The antibody Fv covered a surface of pseudouridine synthase built from short helical stretches and the loops beside them. An acidic, proline-containing segment ran next to a patch of aromatic side chains, and a lysine and an arginine added positive charge to the site.

The target sequence was: MPHLRFRAVDPQTVQTLSKPLIDELKPLMDCPREDFTFEYIYSTFFHEGEVSSAYPFVEVLWFDRGQEVQDAVAKVVTSQVRGVIGEDVDVAVIFTALDAKGYYDNGEHY

The starting design was: VH: QVQLVESGGGSVQPGRSLRLSCEASGFTSSKFVMHWVRQPPGKGLEWVSSIGRRGRYMAYADSVKGRFTISRDNARNSLYLQMNSLRLEDTAFYYCAKPIGDKDPFNNNFGYWGQGTLVTVSS VL: QSVLTQPPSASGTPGQRVTISCSGSSSNIERGLVYWYQQLPGTAPKLLIYRNNQRPSGVPDRFSGSRSGTSASLAISGLRSEDEADYYCAAQDVNSDAAQVFGTGTKVTVL

Structure prediction before any mutation:
């Protein structure tokens, strides 16, 4: 943990981001490099009854570090996604804060 | 009560090897990244190496790459540092360290330290 | 390897406020979280401040940390003789594999 999920983004884009995102997010989030995971999620989007291309939608699962860190992480993720796919692209970033007692690793919670 | 106890220090000549151990108690070490940090006598602190929770990812200071190997034995709650081709500049107190993180286990800090073990490299 | 710069020494009389600066860069302090370690003479270091301004259990509230831009500061209010120690700042650096890079250290003397 942290775990980042990417929708409406090419798997090649996720692969490209998976190193420079750790480089920038590790010092910001105070997390070991090994614990970052990046997931590509294939999705079909719909708008007004039609298939839509949508826009990059990034979900960050993490243990909360406060609003100031959250704001900084969102800016980094947005900037790096745009650095790969275009400066004019809309990027959504959302955060899901986890609780240690709800997180099980090899059958035991934290 | 979290405790970290280092052992295996001593005096050796340059080019020789030592193996340091760190015995952990009061927590499950396999849940945390673990670290070695050193301090030459009378000098500042220097990070040496880190090993991930599963023992699959290791990182080293440039000054020790290729000579030192970090490892862990999660069944024994233990951390190791194999130090080969020792040099005069490796003379230091060597500490193992664990993050504070019972409520937030994925921290990358030196929350708890052992008392250290002295390694002296001299000819 | 990146090094954070601290003054070599600082001093005060009992009851005074002492501050210790820590100067870094855009690759470390500005982008990340700052830590402070206290090392009493002849002992192992102890975590004093984490995540810029948080105190672990057992650390008195007269110790406080702050971060602004590329710099950080540790303040010791109500200085006491047992505060005589070496103090190290630390931070992660985007250009380093190190878990943390340390500052040069500051020796605090109580006069």
């Amino acid at each position: 943990m942290p775990h980042l999920r990417f929708r409406a983004v090419d798997p090649q884009t996720v692969q490209t981001l998976s190193k420079p995102l750790i480089d920038e997010l590790k010092p910001l989030m105070d997390c070991p490099r090994e614990d970052f995971t990046f997931e590509y999620i294939y999705s079909t989007f719909f708008h007004e009854g039609e298939v839509s291309s949508a826009y990059p939608f990034v979900e960050v699962l993490w243990f909360d570090r406060g609003q100031e860190v959250q704001d900084a992480v969102a800016k980094v993720v947005t900037s790096q996604v745009r650095g790969v796919i275009g400066e004019d692209v809309d990027v959504a970033v959302i955060f899901t804060a986890l609780d240690a007692k709800g997180y099980y690793d090899n059958g035991e919670h934290y | 009560q979290v405790q970290l106890v280092e052992s295996g220090g001593g005096s050796v000549q340059p080019g020789r090897s030592l193996r340091l151990s760190c015995e952990a108690s009061g927590f499950t070490s396999s849940k945390f990244v673990m670290h070695w940090v050193r301090q030459p006598p009378g000098k500042g602190l220097e990070w040496v190496s880190s090993i991930g929770r599963r023992g699959r990812y290791m990182a080293y200071a440039d000054s020790v790459k290729g000579r030192f190997t970090i490892s862990r034995d999660n069944a024994r709650n233990s951390l190791y540092l194999q130090m080969n081709s020792l040099r005069l500049e490796d003379t230091a107190f060597y500490y193992c360290a664990k993050p504070i993180g019972d409520k937030d286990p994925f921290n990358n800090n030196f929350g708890y330290w052992g008392q250290g073990t002295l390694v002296t490299v001299s000819s | 390897q990146s090094v954070l710069t601290q003054p070599p020494s600082a001093s005060g009389t009992p009851g005074q406020r002492v501050t210790i600066s820590c100067s870094g860069s855009s690759s470390n302090i500005e982008r990340g979280l700052v830590y402070w370690y206290q090392q009493l003479p002849g002992t192992a270091p102890k975590l004093l401040i984490y995540r810029n301004n948080q105190r672990p259990s057992g650390v008195p509230d007269r110790f406080s940390g702050s971060r602004s831009g590329t710099s950080a500061s540790l303040a010791i209010s109500g200085l006491r003789s047992e505060d005589e120690a070496d103090y190290y700042c630390a931070a992660q650096d985007v250009n380093s594999d190190a878990a943390q890079v340390f500052g040069t250290g500051t020796k605090v003397t109580v006069l």

Residues are numbered sequentially along each chain, not by an antibody convention. Every structure and binding outcome described here was computed, and none was measured in an experiment.

At the start, heavy-chain Pro105 and Phe106 in CDR-H3 rested on the aromatic patch around target Phe63 and Tyr110. Heavy-chain Asp104 paired with target Arg65, and heavy-chain Arg53 with target Asp35 and Asp105. The light chain lay mainly along target Lys26 to Asp30. Each step was made from the current lead and compared with it.

The first step, heavy-chain N107S in CDR-H3, raised predicted affinity and was kept. Asparagine had only grazed target Asp30 and Arg65, and serine did the same while also brushing Pro32. The smaller side chain may have suited the loop, but these faint contacts did not explain the gain.

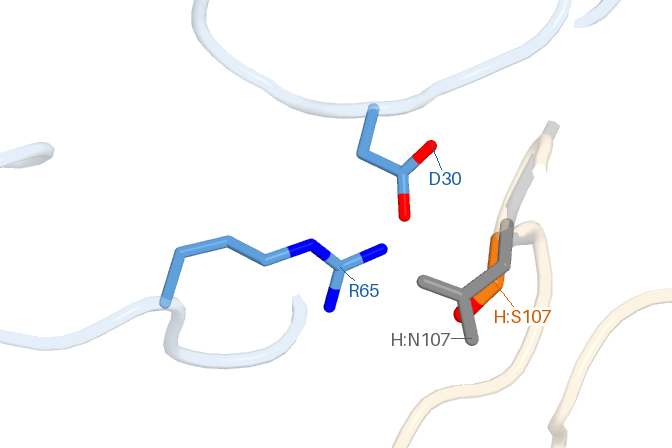
Heavy-chain N107S is shown near target Asp30 and Arg65, with the old side chain gray, the new one orange and target residues blue. Throughout, dashed lines are the polar contacts of just the one model drawn; the text follows the consensus of the predictions, so the two can differ.

Next door, heavy-chain N108M ranked about the same and was not adopted. Methionine lay against target Asp30, Cys31 and Pro32, as asparagine had, but the backbone hydrogen bonding to Asp30 disappeared. Nonpolar packing may have offset that loss.

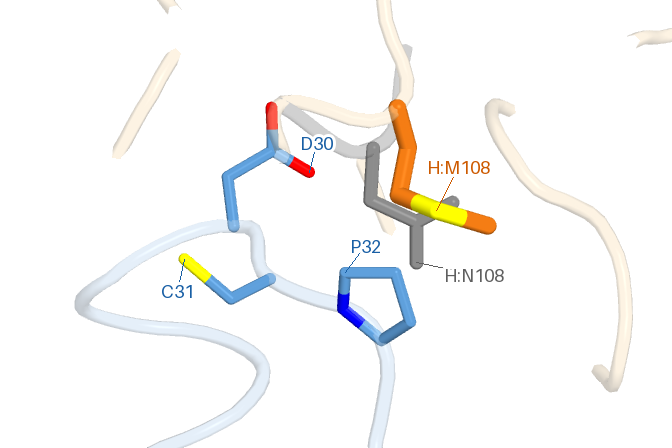
Heavy-chain N108M is shown with target Asp30, Cys31 and Pro32.

Heavy-chain K31R in CDR-H1 left predicted affinity essentially unchanged, and the lead stood. Both long, basic side chains formed a salt bridge with target Glu108, hydrogen-bonded to the His109 backbone and leaned on Tyr110.

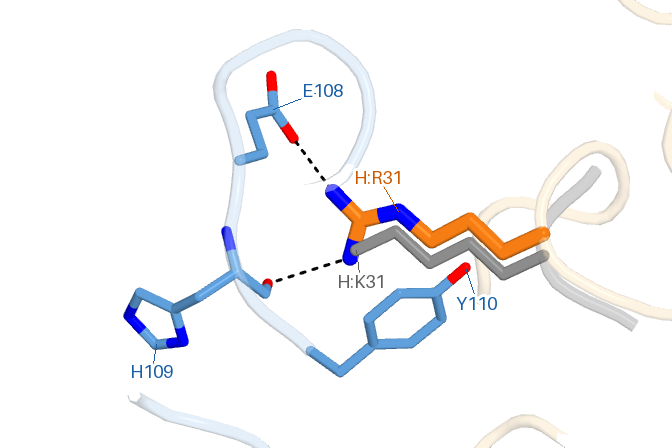
Heavy-chain K31R is shown with target Glu108, His109 and Tyr110.

Combining heavy-chain K31R with N108D gave a design that ranked higher and became the current lead. Heavy-chain Asp108 kept the backbone hydrogen bonding to target Asp30 and added a salt bridge to target Lys26, while position 31 lost its bridge to target Glu108. Since K31R alone had been neutral, the gain pointed to N108D, plausibly through its new charge pair.

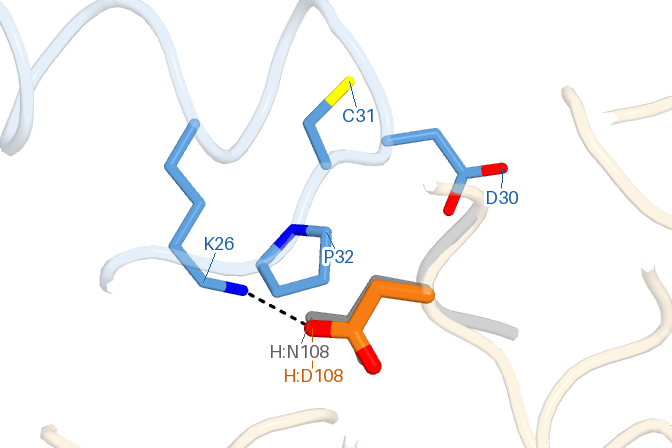
Heavy-chain N108D is shown with target Lys26, Asp30, Cys31 and Pro32.

With heavy-chain G101D and D108M, predicted affinity was lower. Position 101 in CDR-H3 had no lasting target contact before or after. Methionine gave up the bridge to target Lys26 and part of the backbone bonding to Asp30, although the effects of the two swaps could not be separated.

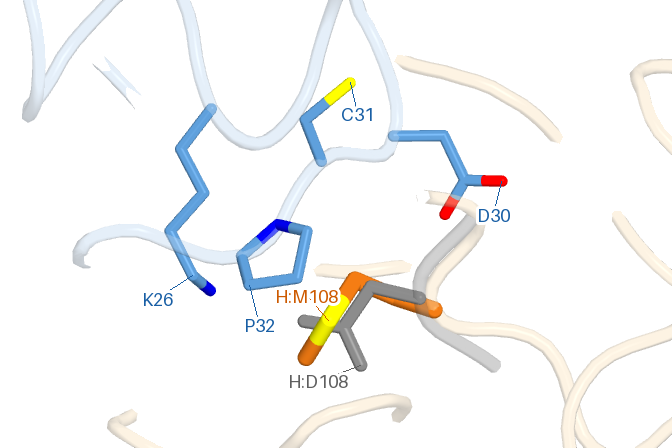
Heavy-chain D108M is shown with target Lys26, Asp30, Cys31 and Pro32.

Heavy-chain N109Y, also in CDR-H3, ranked lower. Either residue only skimmed target Asp30, so the cost was probably indirect. Heavy-chain Pro105 lost its packing against target Ala100, as did light-chain Arg51 against target Asp30, although the heavy-chain Phe106 backbone gained a hydrogen bond to target Arg65.

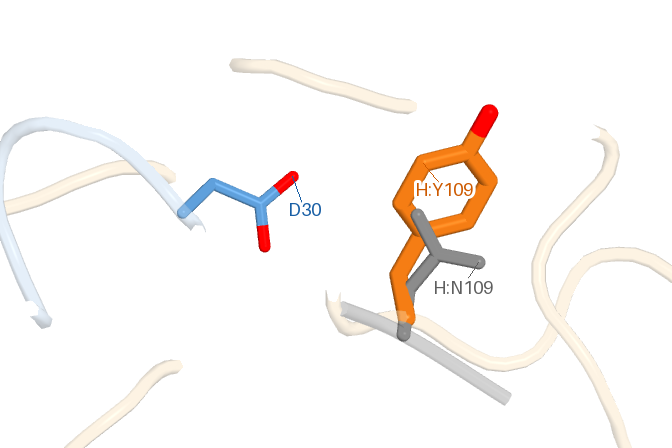
Heavy-chain N109Y is shown beside target Asp30.

The next step joined heavy-chain G52S, S107T, D108Y and G111A, and predicted affinity was far lower. The Fv could not be placed reliably on the target, so its new contacts were unknown. The swaps removed the partner of target Lys26 and replaced glycines in CDR-H2 and CDR-H3, perhaps straining the loops, but none could be blamed individually.

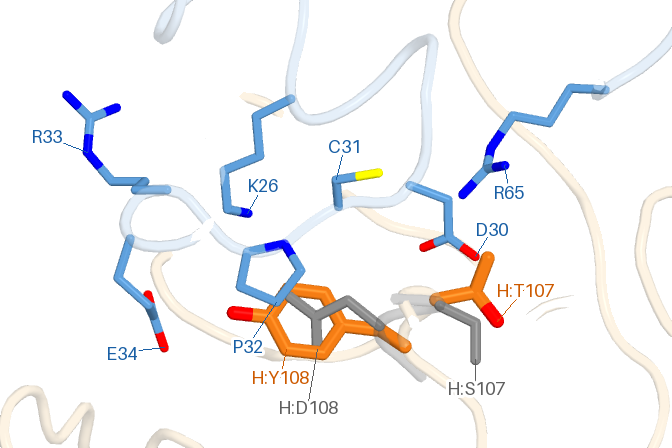
Heavy-chain D108Y and S107T are shown with target Lys26, Asp30 to Glu34, and Arg65.

A design carrying heavy-chain R31N, G52E, P105L and F106N ranked far lower, with no dependable binding geometry. In the current lead, heavy-chain Pro105 had contacted target Phe63, Ala100 and Tyr110, and heavy-chain Phe106 had nestled among target Met1, Asp35, Phe63, Tyr103 and Tyr110. A small, polar asparagine would probably fill that largely nonpolar site poorly, though the other swaps may also have mattered.

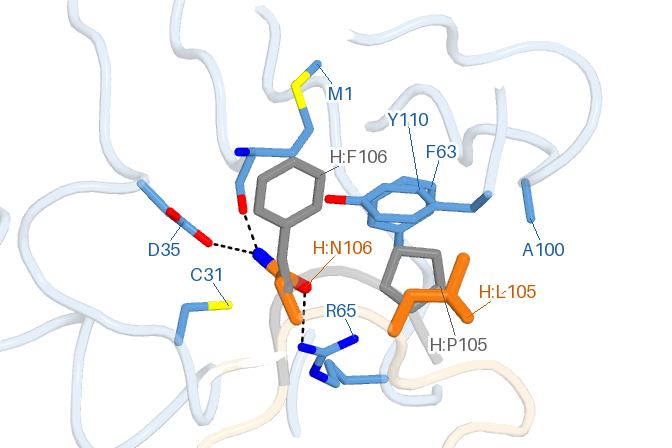
Heavy-chain F106N and P105L are shown with target residues including Met1, Phe63, Ala100 and Tyr110.

Heavy-chain V33P in CDR-H1 made no appreciable difference to the ranking and was not retained. Valine and proline, both compact and nonpolar, each rested against target Pro32.

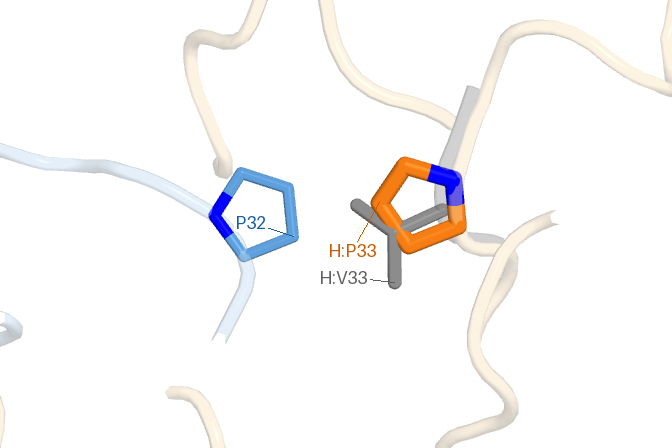
Heavy-chain V33P is shown beside target Pro32.

Heavy-chain V33E and D108F, together with light-chain L33Q and Q92T, lowered predicted affinity. The glutamate put a charge against nonpolar target Pro32, and the phenylalanine touched target Lys26 without pairing with its charge. In CDR-L3, light-chain Thr92 lost the hydrogen bond to that lysine and bonded to the target Pro27 backbone instead. In CDR-L1, light-chain Gln33 bonded to the backbone of target Leu28. Leaving Lys26 without these polar partners was one possible cost.

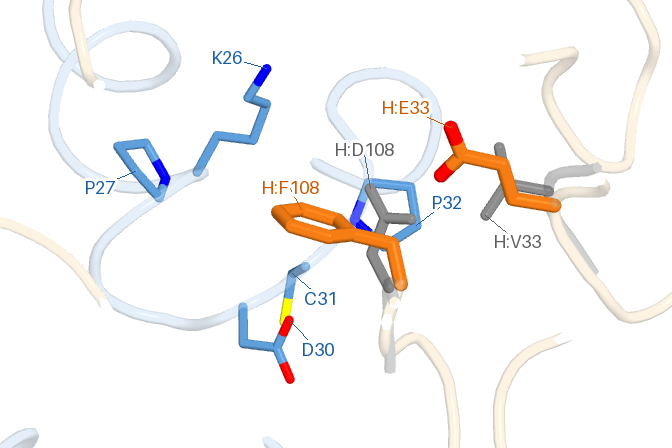
Heavy-chain D108F and V33E are shown with target Lys26, Pro27 and Asp30 to Pro32.

The single heavy-chain swap D108T ranked far lower. Threonine hydrogen-bonded to target Asp30 but lost the backbone-to-backbone bond with it and the bridge to Lys26. In CDR-H2, heavy-chain Arg54, Arg56 and Tyr57 also lost backbone hydrogen bonds to target Glu34. Asparagine and methionine had been tolerated without the bridge, so threonine's branching close to the backbone may have disturbed the loop and shifted the Fv.

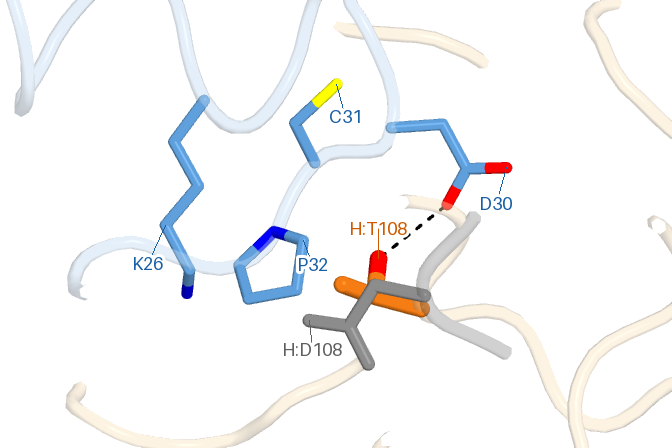
Heavy-chain D108T is shown with target Lys26, Asp30, Cys31 and Pro32.

Predicted affinity for heavy-chain N109Y plus light-chain L33Q was lower than for the current lead. Leucine had lain against target Leu28 and shared a backbone hydrogen bond with Pro27, and glutamine traded these for a bond to the Leu28 backbone. The tyrosine stayed peripheral, while heavy-chain Asp108 lost its backbone-to-backbone bond with target Asp30.

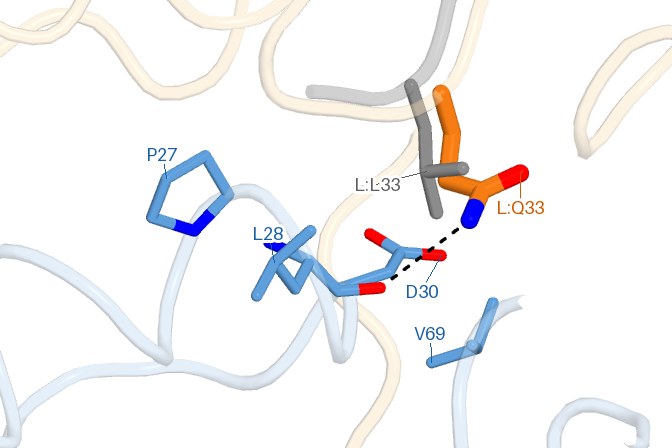
Light-chain L33Q is shown with target Pro27, Leu28, Asp30 and Val69.

Heavy-chain R54W with D104Y ranked far lower. The tryptophan lay against target Asp105, abandoning arginine's contacts with target Glu34. The tyrosine met target Phe63 and Arg65 but could not reproduce aspartate's salt bridge to the latter. Taken together, aromatic bulk seemed a poor substitute for these polar contacts.

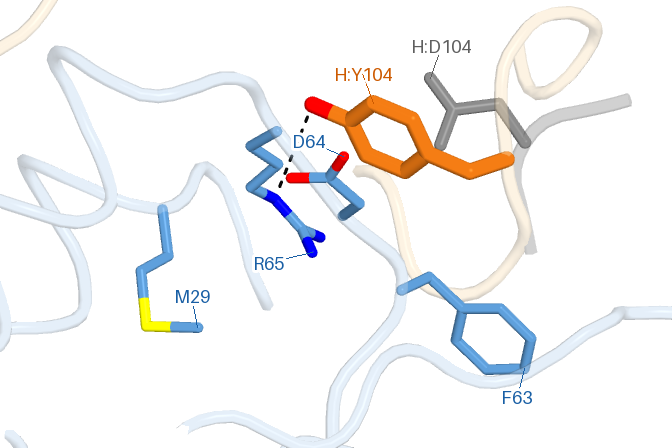
Heavy-chain D104Y is shown with target Met29, Phe63, Asp64 and Arg65.

When heavy-chain V33P was paired with N109I, predicted affinity fell. Proline still met target Pro32, while isoleucine pressed on target Asp30, and heavy-chain Asp104 came close to that same negative charge. As V33P alone had been neutral, N109I was the likelier cause, perhaps by crowding a carboxylate with a nonpolar group.

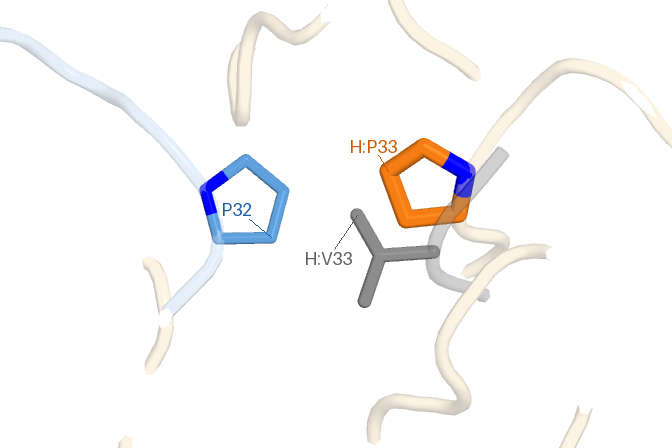
Heavy-chain V33P is shown with target Pro32.

Light-chain Y35H in CDR-L1 and R51I in CDR-L2 together ranked lower. Histidine kept tyrosine's hydrogen bond to target Asp30 but not its packing. Isoleucine relieved the like-charge approach to target Arg65, yet forfeited most of the contact there and a salt bridge to Asp30. Heavy-chain Asp108 also lost its bridge to target Lys26, and the losses apparently outweighed the relief.

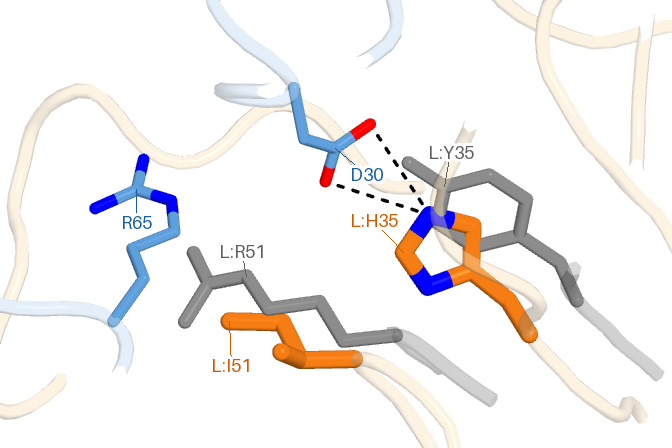
Light-chain R51I and Y35H are shown with target Asp30 and Arg65.

Heavy-chain F32V, D108M and N109Y, with light-chain L33Q, gave higher predicted affinity, and all four entered the current lead. In CDR-H1, valine lightly touched target Tyr110, where phenylalanine had made no lasting contact. Methionine lost the bridge to target Lys26 but lay along Asp30 to Pro32 with its backbone bonding intact. Tyrosine again skimmed target Asp30, and glutamine bonded to the Leu28 backbone. Heavy-chain Arg31 gained a backbone hydrogen bond to target Tyr110, while some other contacts with target Pro32 and Glu34 lapsed.

Three of these swaps had appeared in designs that ranked lower. Only F32V was new, but it was never tested alone, so the gain belonged to the combination, and the contacts did not clearly account for it.

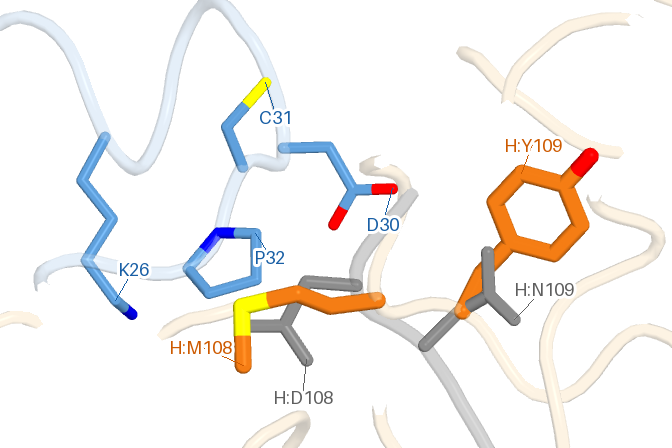
Heavy-chain D108M and N109Y are shown with target Lys26, Asp30, Cys31 and Pro32.

Heavy-chain Y57W and S107T, with light-chain Y35D and R51K, ranked far lower, and no trustworthy arrangement of the complex emerged. Previously, heavy-chain Tyr57 had rested on target Glu34, and light-chain Tyr35 had hydrogen-bonded to target Asp30. An aspartate facing Asp30 may have been repelled, but that swap was not isolated.

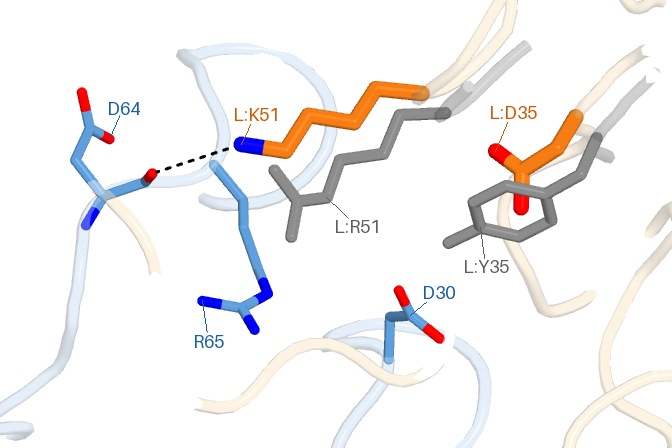
Light-chain R51K and Y35D are shown with target Asp30, Asp64 and Arg65.

The best design overall therefore differed from the start by heavy-chain K31R, F32V, N107S, N108M and N109Y, and by light-chain L33Q. It ranked far higher than the starting design, and its interface was predicted with moderate confidence.

Its sequence was: VH: QVQLVESGGGSVQPGRSLRLSCEASGFTSSRVVMHWVRQPPGKGLEWVSSIGRRGRYMAYADSVKGRFTISRDNARNSLYLQMNSLRLEDTAFYYCAKPIGDKDPFSMYFGYWGQGTLVTVSS VL: QSVLTQPPSASGTPGQRVTISCSGSSSNIERGQVYWYQQLPGTAPKLLIYRNNQRPSGVPDRFSGSRSGTSASLAISGLRSEDEADYYCAAQDVNSDAAQVFGTGTKVTVL

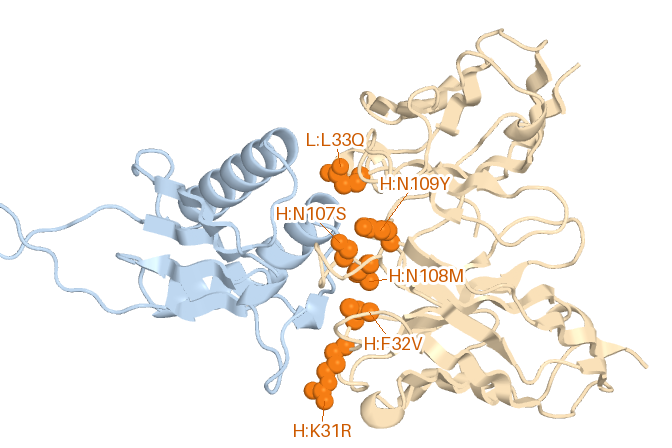
The whole final complex is shown with the target pale blue, the binder pale orange and the side chains that differ from the start as orange spheres.

For this target, the predictions favored a nonpolar center ringed by polar partners. Heavy-chain Pro105 and Phe106 covered the aromatic patch, acidic heavy-chain Asp104 met target Arg65, and basic heavy-chain Arg53 and Arg54 met the target's Asp35 and Asp105 region. Light-chain Tyr35 and Gln92 supplied hydrogen bonds to target Asp30. Support for these positions came from modelled contacts and grouped swaps, without single-swap tests.

At heavy-chain position 107 the predictions favored serine over asparagine. At 108 they favored either an aspartate reaching target Lys26 or, with suitable accompanying swaps, a methionine lying along target Asp30 to Pro32. They disfavored threonine at 108 and bulk at 109 outside the successful combination, as well as sets of swaps that stripped the aromatic center, exchanged charged residues for aromatic ones or removed the light-chain partners of target Asp30.